User: The target is a HicB family protein from Lichenibacterium minor.

Target sequence: MKPYIGIVHHDAGSAYGVTFPDASGCFSASDTIDDVFVTAEEALGLWLETAAAEMSAIPQPRDLSVLRCDAHWVESFADAAFVIAVPSPARAFHVAA

Starting nanobody, numbered sequentially: QVQLVESGGGLVQAGGSLRLSCAVSGRTDSIGAVGWFRQAPGKEREFVATIIWSGNIPLYADSVKGRFTISRDTAKNMVFLQMNSLKIEDTALYYCAVILDRGGVIVVYPKFVDYWGQGTQVTVSS

Folding the sequences together gives this model.
């Protein structure tokens, strides 16, 4: 499965907030940049689990190039501190036990 | 405990506007998101709009985007939903909802709502 694009927002002195254009309703916040990816991954994992159980179809992740042209997200990308690609945690990771 | 009091519902003609209010009180230190869900007769409760507490980030369901605006008054712990260009299909019982912050993870879905309001009826007539 392709990774979901996360838009990372950070105002000085605040937490790092991540929104996901293709995982509507998924959000993460972390206090440090070191924790951004881990927390975003946890949030996306919960969202995917919820979507699989509750939704008729899981929204598929779009490429960054497509999302940057989406009028809905233009302002969010303009305000972003940076952008991340967050793989699905279920089978896209070789997580050591 | 968190208490939620909704107001502002009523009867309005299609194309009209209403503004819903939600007063949030009690222990508010762990709020992740506050927003609105709705339930039409014979349907399941569905997401409408929410505001992520850290950073004041609004999120909207596709069906209301561009017509509804969520906002908050931090000083009064109030959340507002401005509903414009109302349609008959917007008729529903509207619930204020609080989702607590769970270690920085927030998923805006009914089963993760920690506190529900009593609901305020919005009825849109032709």
């Amino acid at each position: 499965m392709k990774p979901y694009i996360g838009i990372v927002h950070h105002d000085a002195g605040s937490a790092y907030g991540v929104t996901f254009p293709d995982a509507s309703g998924c959000f993460s916040a972390s206090d440090t940049i070191d924790d951004v990816f881990v927390t975003a991954e946890e949030a996306l994992g919960l969202w995917l689990e919820t979507a699989a159980a509750e939704m008729s179809a899981i929204p598929q992740p779009r490429d960054l190039s497509v999302l940057r042209c989406d009028a809905h997200w233009v302002e969010s990308f303009a305000d972003a501190a940076f952008v991340i690609a967050v793989p699905s945690p279920a089978r896209a990771f070789h997580v050591a036990a | 405990q968190v208490q939620l009091v909704e107001s502002g519902g009523g009867l309005v003609q299609a194309g009209g506007s209403l503004r819903l209010s939600c007063a949030v009180s009690g222990r508010t230190d762990s709020i992740g998101a506050v927003g609105w869900f709705r339930q039409a007769p014979g349907k399941e409760r569905e997401f409408v709009a929410t505001i992520i507490w850290s950073g004041n980030i609004p999120l909207y369901a596709d069906s209301v985007k561009g017509r509804f605006t969520i906002s908050r008054d931090t000083a009064k712990n109030m959340v507002f939903l401005q509903m414009n260009s109302l349609k008959i299909e917007d008729t529903a019982l509207y619930y204020c909802a609080v989702i607590l912050d769970r270690g920085g993870v927030i998923v805006v879905y009914p089963k993760f709502v920690d506190y529900w309001g009593q609901g305020t009826q919005v009825t849109v007539s032709s």

None of these binders has been made or tested; all structures and binding effects are predictions.

In the binder's CDR3, V105 touches target E42 and A43, and F112 touches target L46 and T50. Would V105M/F112S be a predicted step backward?

Expert: Yes, a large one. No reliable bound arrangement emerges. Methionine may crowd the target helix, or serine may give up too much nonpolar surface; the two effects cannot be separated here.

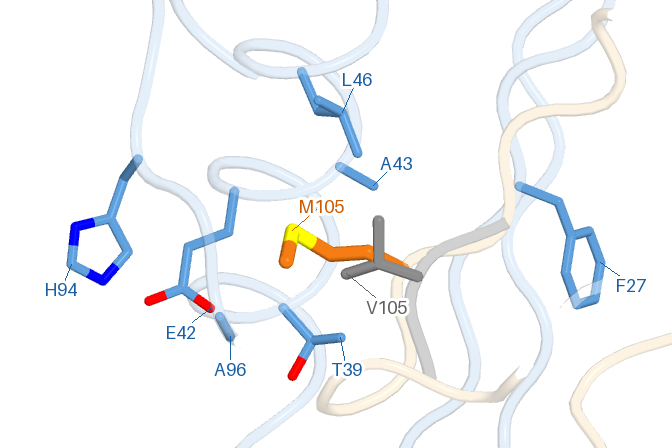
V105M near target E42, A43 and L46, with the old side chain gray, the new one orange and target residues blue. The close-ups each come from a single predicted structure, whose polar contacts are dashed; a bond that most other predictions lack is treated as absent in the text.

User: I52 in CDR2 rests on target F27. Does the I52R variant hold on as well as the parent?

Expert: No, it is predicted to hold on less well. Arginine still reaches F27, but binder I57 loses that contact. A long, charged side chain probably suits this aromatic patch poorly.

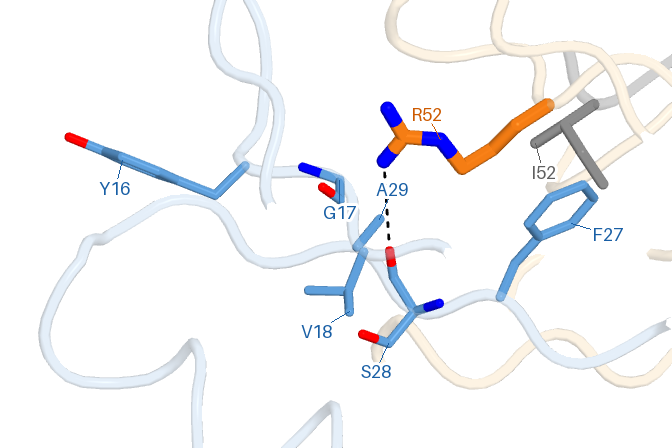
I52R near target F27, S28 and A29.

User: Besides I52 on F27, binder Y109 meets target T50 and E54, and F112 meets target L46 and T50. What is the expected outcome of I52L/Y109L/F112T?

Expert: Probably improved binding, so this becomes the parent. L52 keeps F27, L109 lies against target W47, T50 and A51, and T112 touches target T50. Binder T50 and V108 gain F27 and P110 gains E54, while I57 leaves F27. Smaller side chains may let CDR3 settle against the helix, though no single replacement can take the credit.

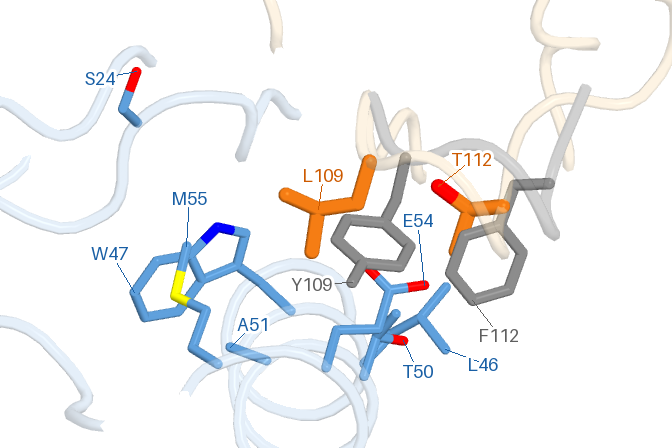
Y109L and F112T beside target W47, T50, A51 and E54.

User: Binder L59 also touches F27. Would L59V set predicted binding back?

Expert: No, it is more like standing still. Valine keeps the contact, suggesting that a shorter nonpolar side chain suffices. The parent keeps leucine.

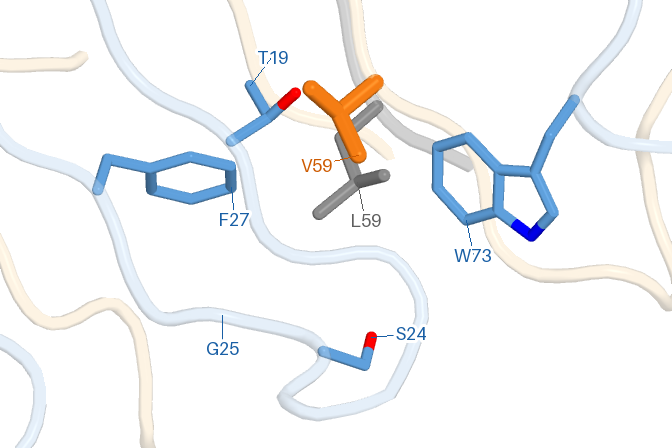
L59V near target F27 and W73.

User: Binder L52 and I106 contact F27, I106 also through a backbone hydrogen bond, and T112 touches target T50. Does L52F/I106L/T112Q hold on as well?

Expert: No, modelled binding weakens. The F27 contacts persist, and Q112 even adds target L46 and a hydrogen bond to target T50. The contacts don't explain the decline, though the new shapes may fit less comfortably.

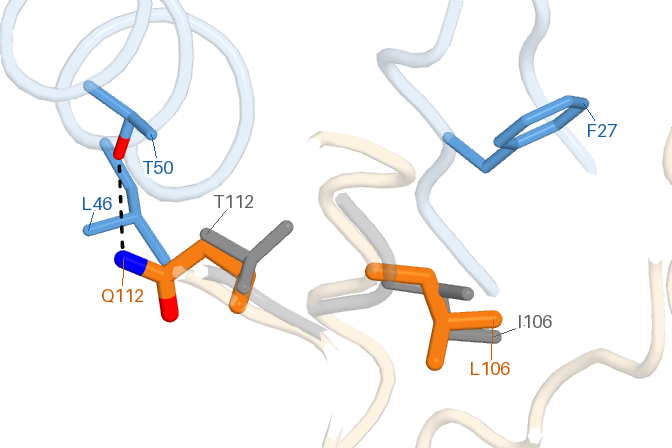
I106L and T112Q with target F27, L46 and T50.

User: Binder T50 leans on F27, G104 hydrogen-bonds backbone to backbone with target A29, and K111 touches and hydrogen-bonds to target E54. What is expected of T50I/G104N/K111N?

Expert: Probably much diminished binding, with no convincing complex predicted. Asparagine may not fit where glycine comes so close to the target strand, but any of the three could be responsible.

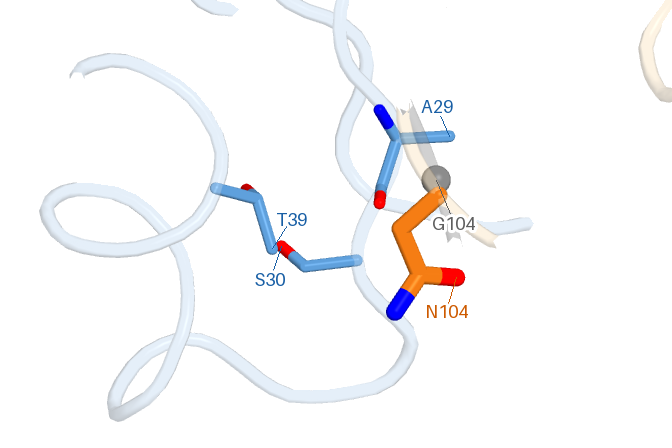
G104N near target A29, S30 and T39.

User: Binder T50 and I106 both lie against F27. Would T50L/I106T be a step backward in the predictions?

Expert: Yes, binding worsens sharply. L50 finds no stable contact, T106 keeps only its backbone bond, and framework K65 loses target H72. Taking two side chains off the F27 ring is the likely cost.

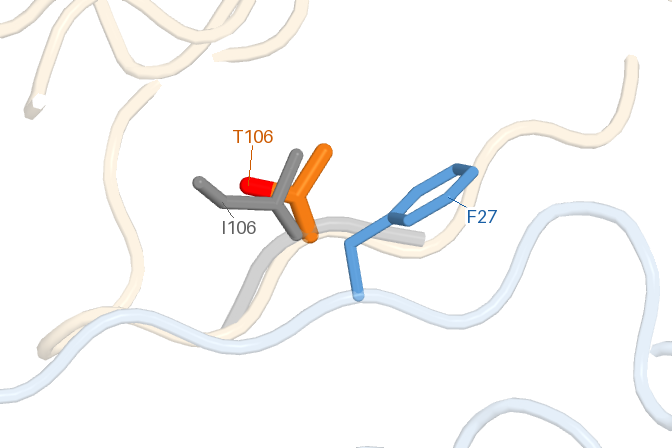
I106T beside target F27.

User: Binder G55 has no lasting contact, while K111 touches E54 and bonds to it through its backbone. Does G55I/K111G hold on as well?

Expert: Yes, and even better by prediction, making it the new parent. I55 reaches target A15 and A29, I57 gains T19, and G111 keeps the bond to E54. Isoleucine plausibly extends the nonpolar footprint, and lysine seems dispensable, but neither replacement is isolated.

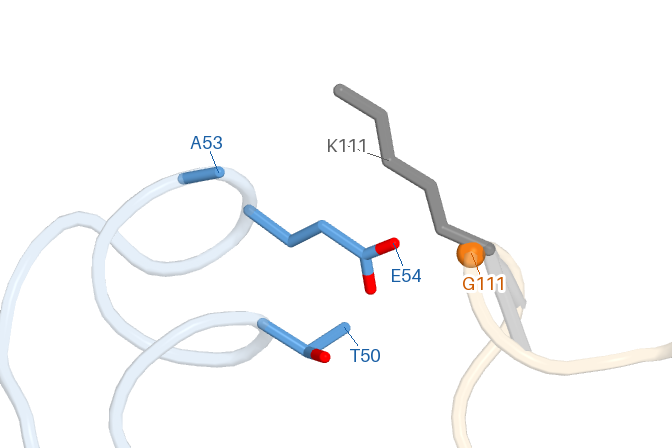
K111G near target T50, A53 and E54.

User: Binder N56 makes no regular contact with the target. What is the expected outcome of N56P?

Expert: Probably unchanged binding. Proline makes no steady contact either, and I55 slips off A29 at no evident cost. The parent stays.

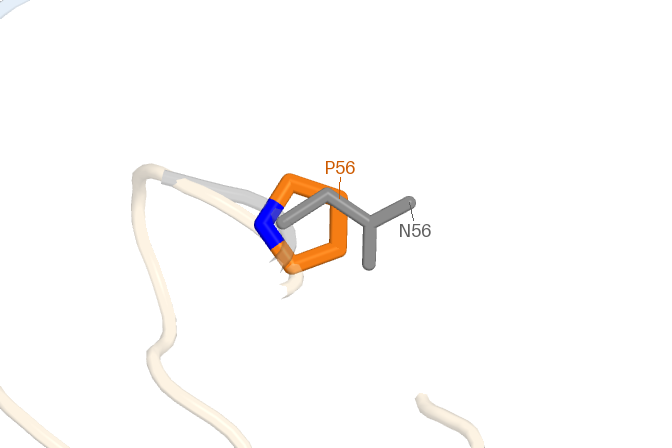
N56P, with no target residue close enough to draw.

User: Binder V107 sits against target A43, L46 and W47, and L109 against target W47, T50 and A51. Would V107D/L109F be a predicted setback?

Expert: Yes, a severe one. D107 touches W47 and bonds to its backbone but abandons A43 and L46, while F109 adds M55. Binder I55 trades A29 for S14, I57 loses T19 and P110 loses E54. Burying a charge among nonpolar residues is probably costly, and the bulkier ring may contribute.

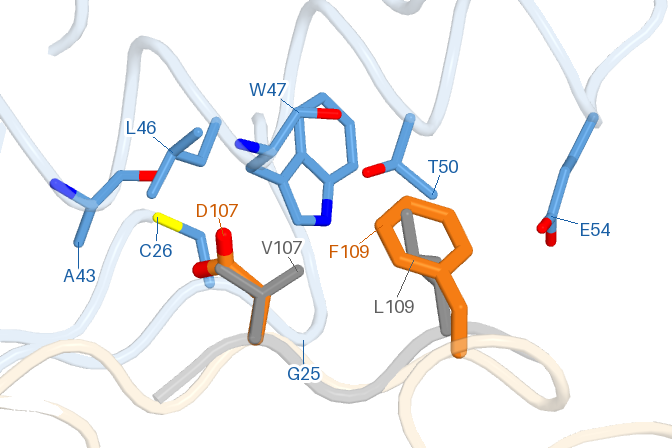
V107D and L109F near target A43, L46, W47 and T50.

User: Binder G104 pairs with the backbone of A29. Does G104S alone hold on as well?

Expert: No, its predicted hold is far weaker. Serine keeps that bond and adds another to A29, yet I55 loses A29 and I57 loses target H9 and T19. Even a small side chain here seems to disturb how CDR2 sits.

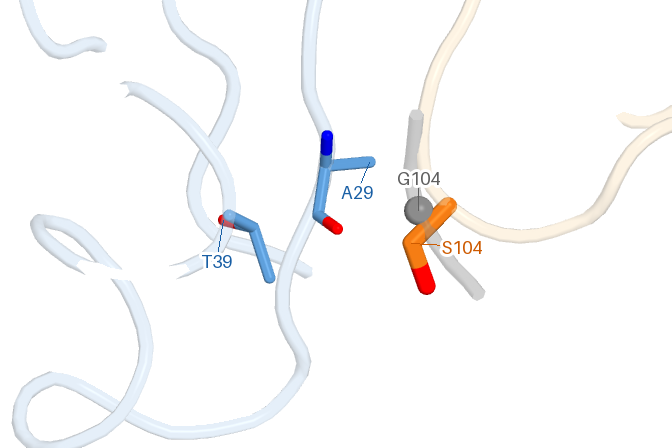
G104S beside target A29 and T39.

User: Binder V108 touches F27 and pairs with the backbone of target G25. What is expected of V108I?

Expert: Probably greatly diminished binding. Isoleucine keeps both interactions and presses on G25, but binder T50 loses F27, I55 loses A29 and I57 loses H9. One extra carbon may be enough to wedge the surfaces apart.

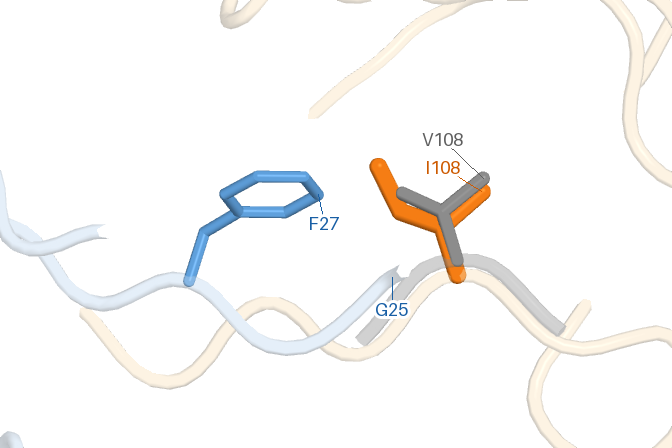
V108I with target G25 and F27.

User: Back at binder G104 and its bond to A29, would G104D be a step backward?

Expert: Yes, predicted binding falls steeply. Aspartate keeps the bond and touches target A29 and T39, while I55 again loses A29. Together with serine, this suggests the position needs glycine's small size or backbone freedom.

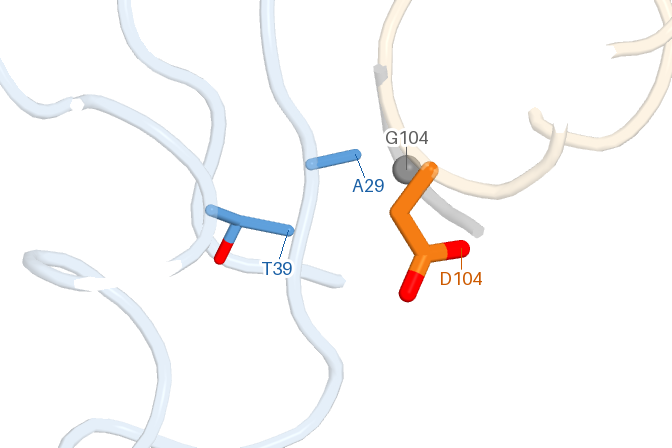
G104D beside target A29 and T39.

User: Binder I55 covers A15 and A29, L109 meets target W47, T50 and A51, and T112 meets target T50. Does restoring the starting residues with I55G/L109Y/T112F hold on as well?

Expert: No, it is modelled to bind much less well, and the binder shifts. G55 has no steady contact, Y109 returns to target T50 and E54, and F112 touches target L46 and T50. Binder P110 and G111 both lose E54. This supports the three parent residues as a set, without ranking them.

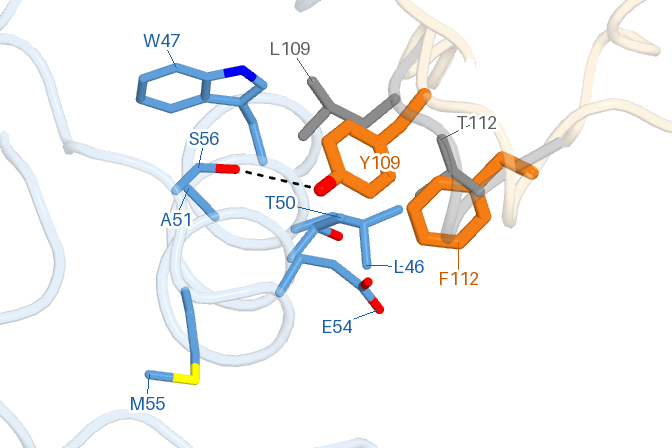
L109Y and T112F near target L46, W47, T50 and E54.

User: Binder G104 bonds to A29, V105 touches E42 and A43, and G111 bonds to E54. What is the expected outcome of G104S/V105M/G111Y?

Expert: Probably far poorer binding; the prediction settles on no dependable placement. G104S is damaging alone and could account for it. V105M now appears in two variants that fail to dock, but never by itself.

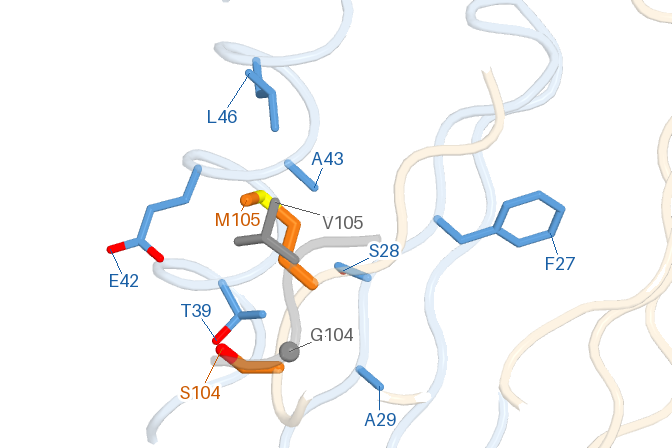
G104S and V105M near target A29, T39, E42 and A43.

User: Binder P58 has no persistent target contact. Would P58T be a predicted step backward?

Expert: No, a step forward, and it becomes the parent. Threonine makes no steady contact itself, but I55 gains target G17, and I57 gains G17 and F27 while releasing H9. Removing proline's backbone constraint may let CDR2 lie closer to the target sheet.

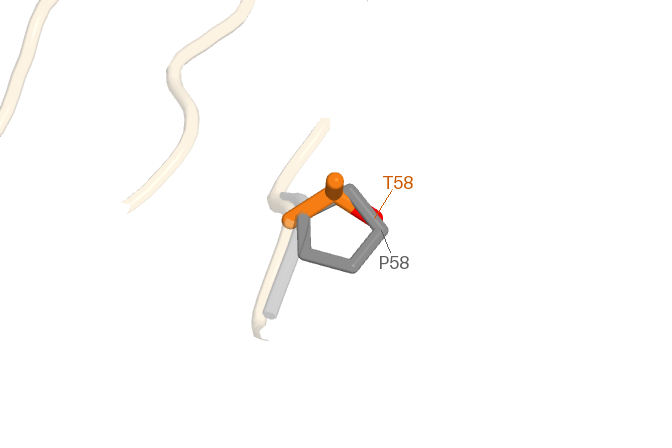
P58T, with no target residue near enough to show.

User: Binder L59 touches F27, V107 touches A43, L46 and W47, and P110 touches E54. Does L59H/V107T/P110A hold on as well?

Expert: No, the computed hold is weaker. H59 keeps F27 and bonds to target S24, and V105 gains L46, but T107 loses A43 and A110 only grazes E54. The new bond apparently fails to offset the reduced nonpolar contact, though the blame cannot be divided.

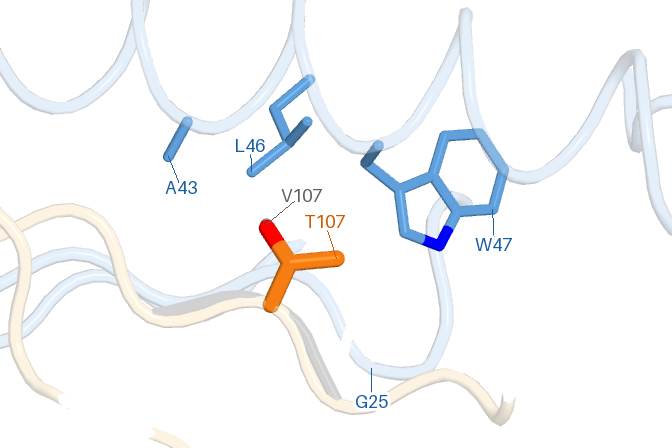
V107T near target A43, L46 and W47.

User: Which design is best overall?

Expert: The one carrying I52L/G55I/P58T/Y109L/K111G/F112T. It is predicted to bind far better than the start, with a confidently modelled interface.

Its sequence is: QVQLVESGGGLVQAGGSLRLSCAVSGRTDSIGAVGWFRQAPGKEREFVATILWSINITLYADSVKGRFTISRDTAKNMVFLQMNSLKIEDTALYYCAVILDRGGVIVVLPGTVDYWGQGTQVTVSS

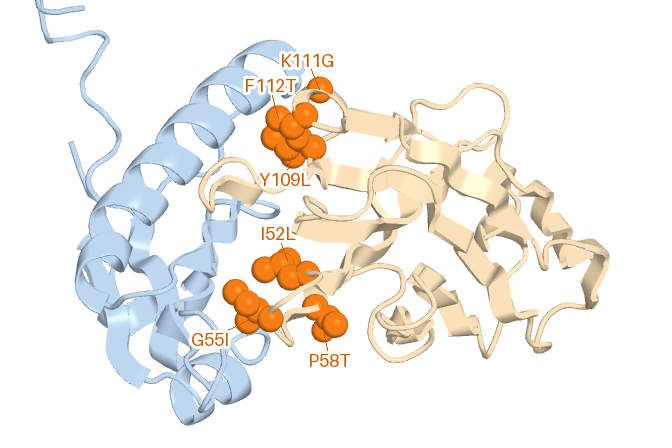
The final complex, with the target pale blue, the binder pale orange and side chains that differ from the start as orange spheres.

User: What does this target want from a binder?

Expert: The predictions favor a CDR3 that runs along the target strand, with binder G104, I106 and V108 making backbone bonds to A29, F27 and G25. Glycine at 104 and valine at 108 have the clearest support, since slightly larger residues are strongly disfavored.

Target F27 is the hub, surrounded by binder T50, L52, I57, L59, I106 and V108. It appears to prefer moderate, largely nonpolar side chains, with valine also acceptable at 59. Binder I55 extends this patch to A15, G17 and A29, and threonine beats proline at 58, apparently indirectly.

Along the target helix from E42 to E54, the favored binder residues are a compact set: V105, V107, L109, P110, G111 and T112, though these vary only in combinations.

The predictions argue against arginine at 52, added bulk at 104 or 108 and, less certainly, methionine at 105 or polar residues at 106 and 107. Extra hydrogen bonds repeatedly accompany weaker predicted binding, so a close nonpolar fit appears to matter more.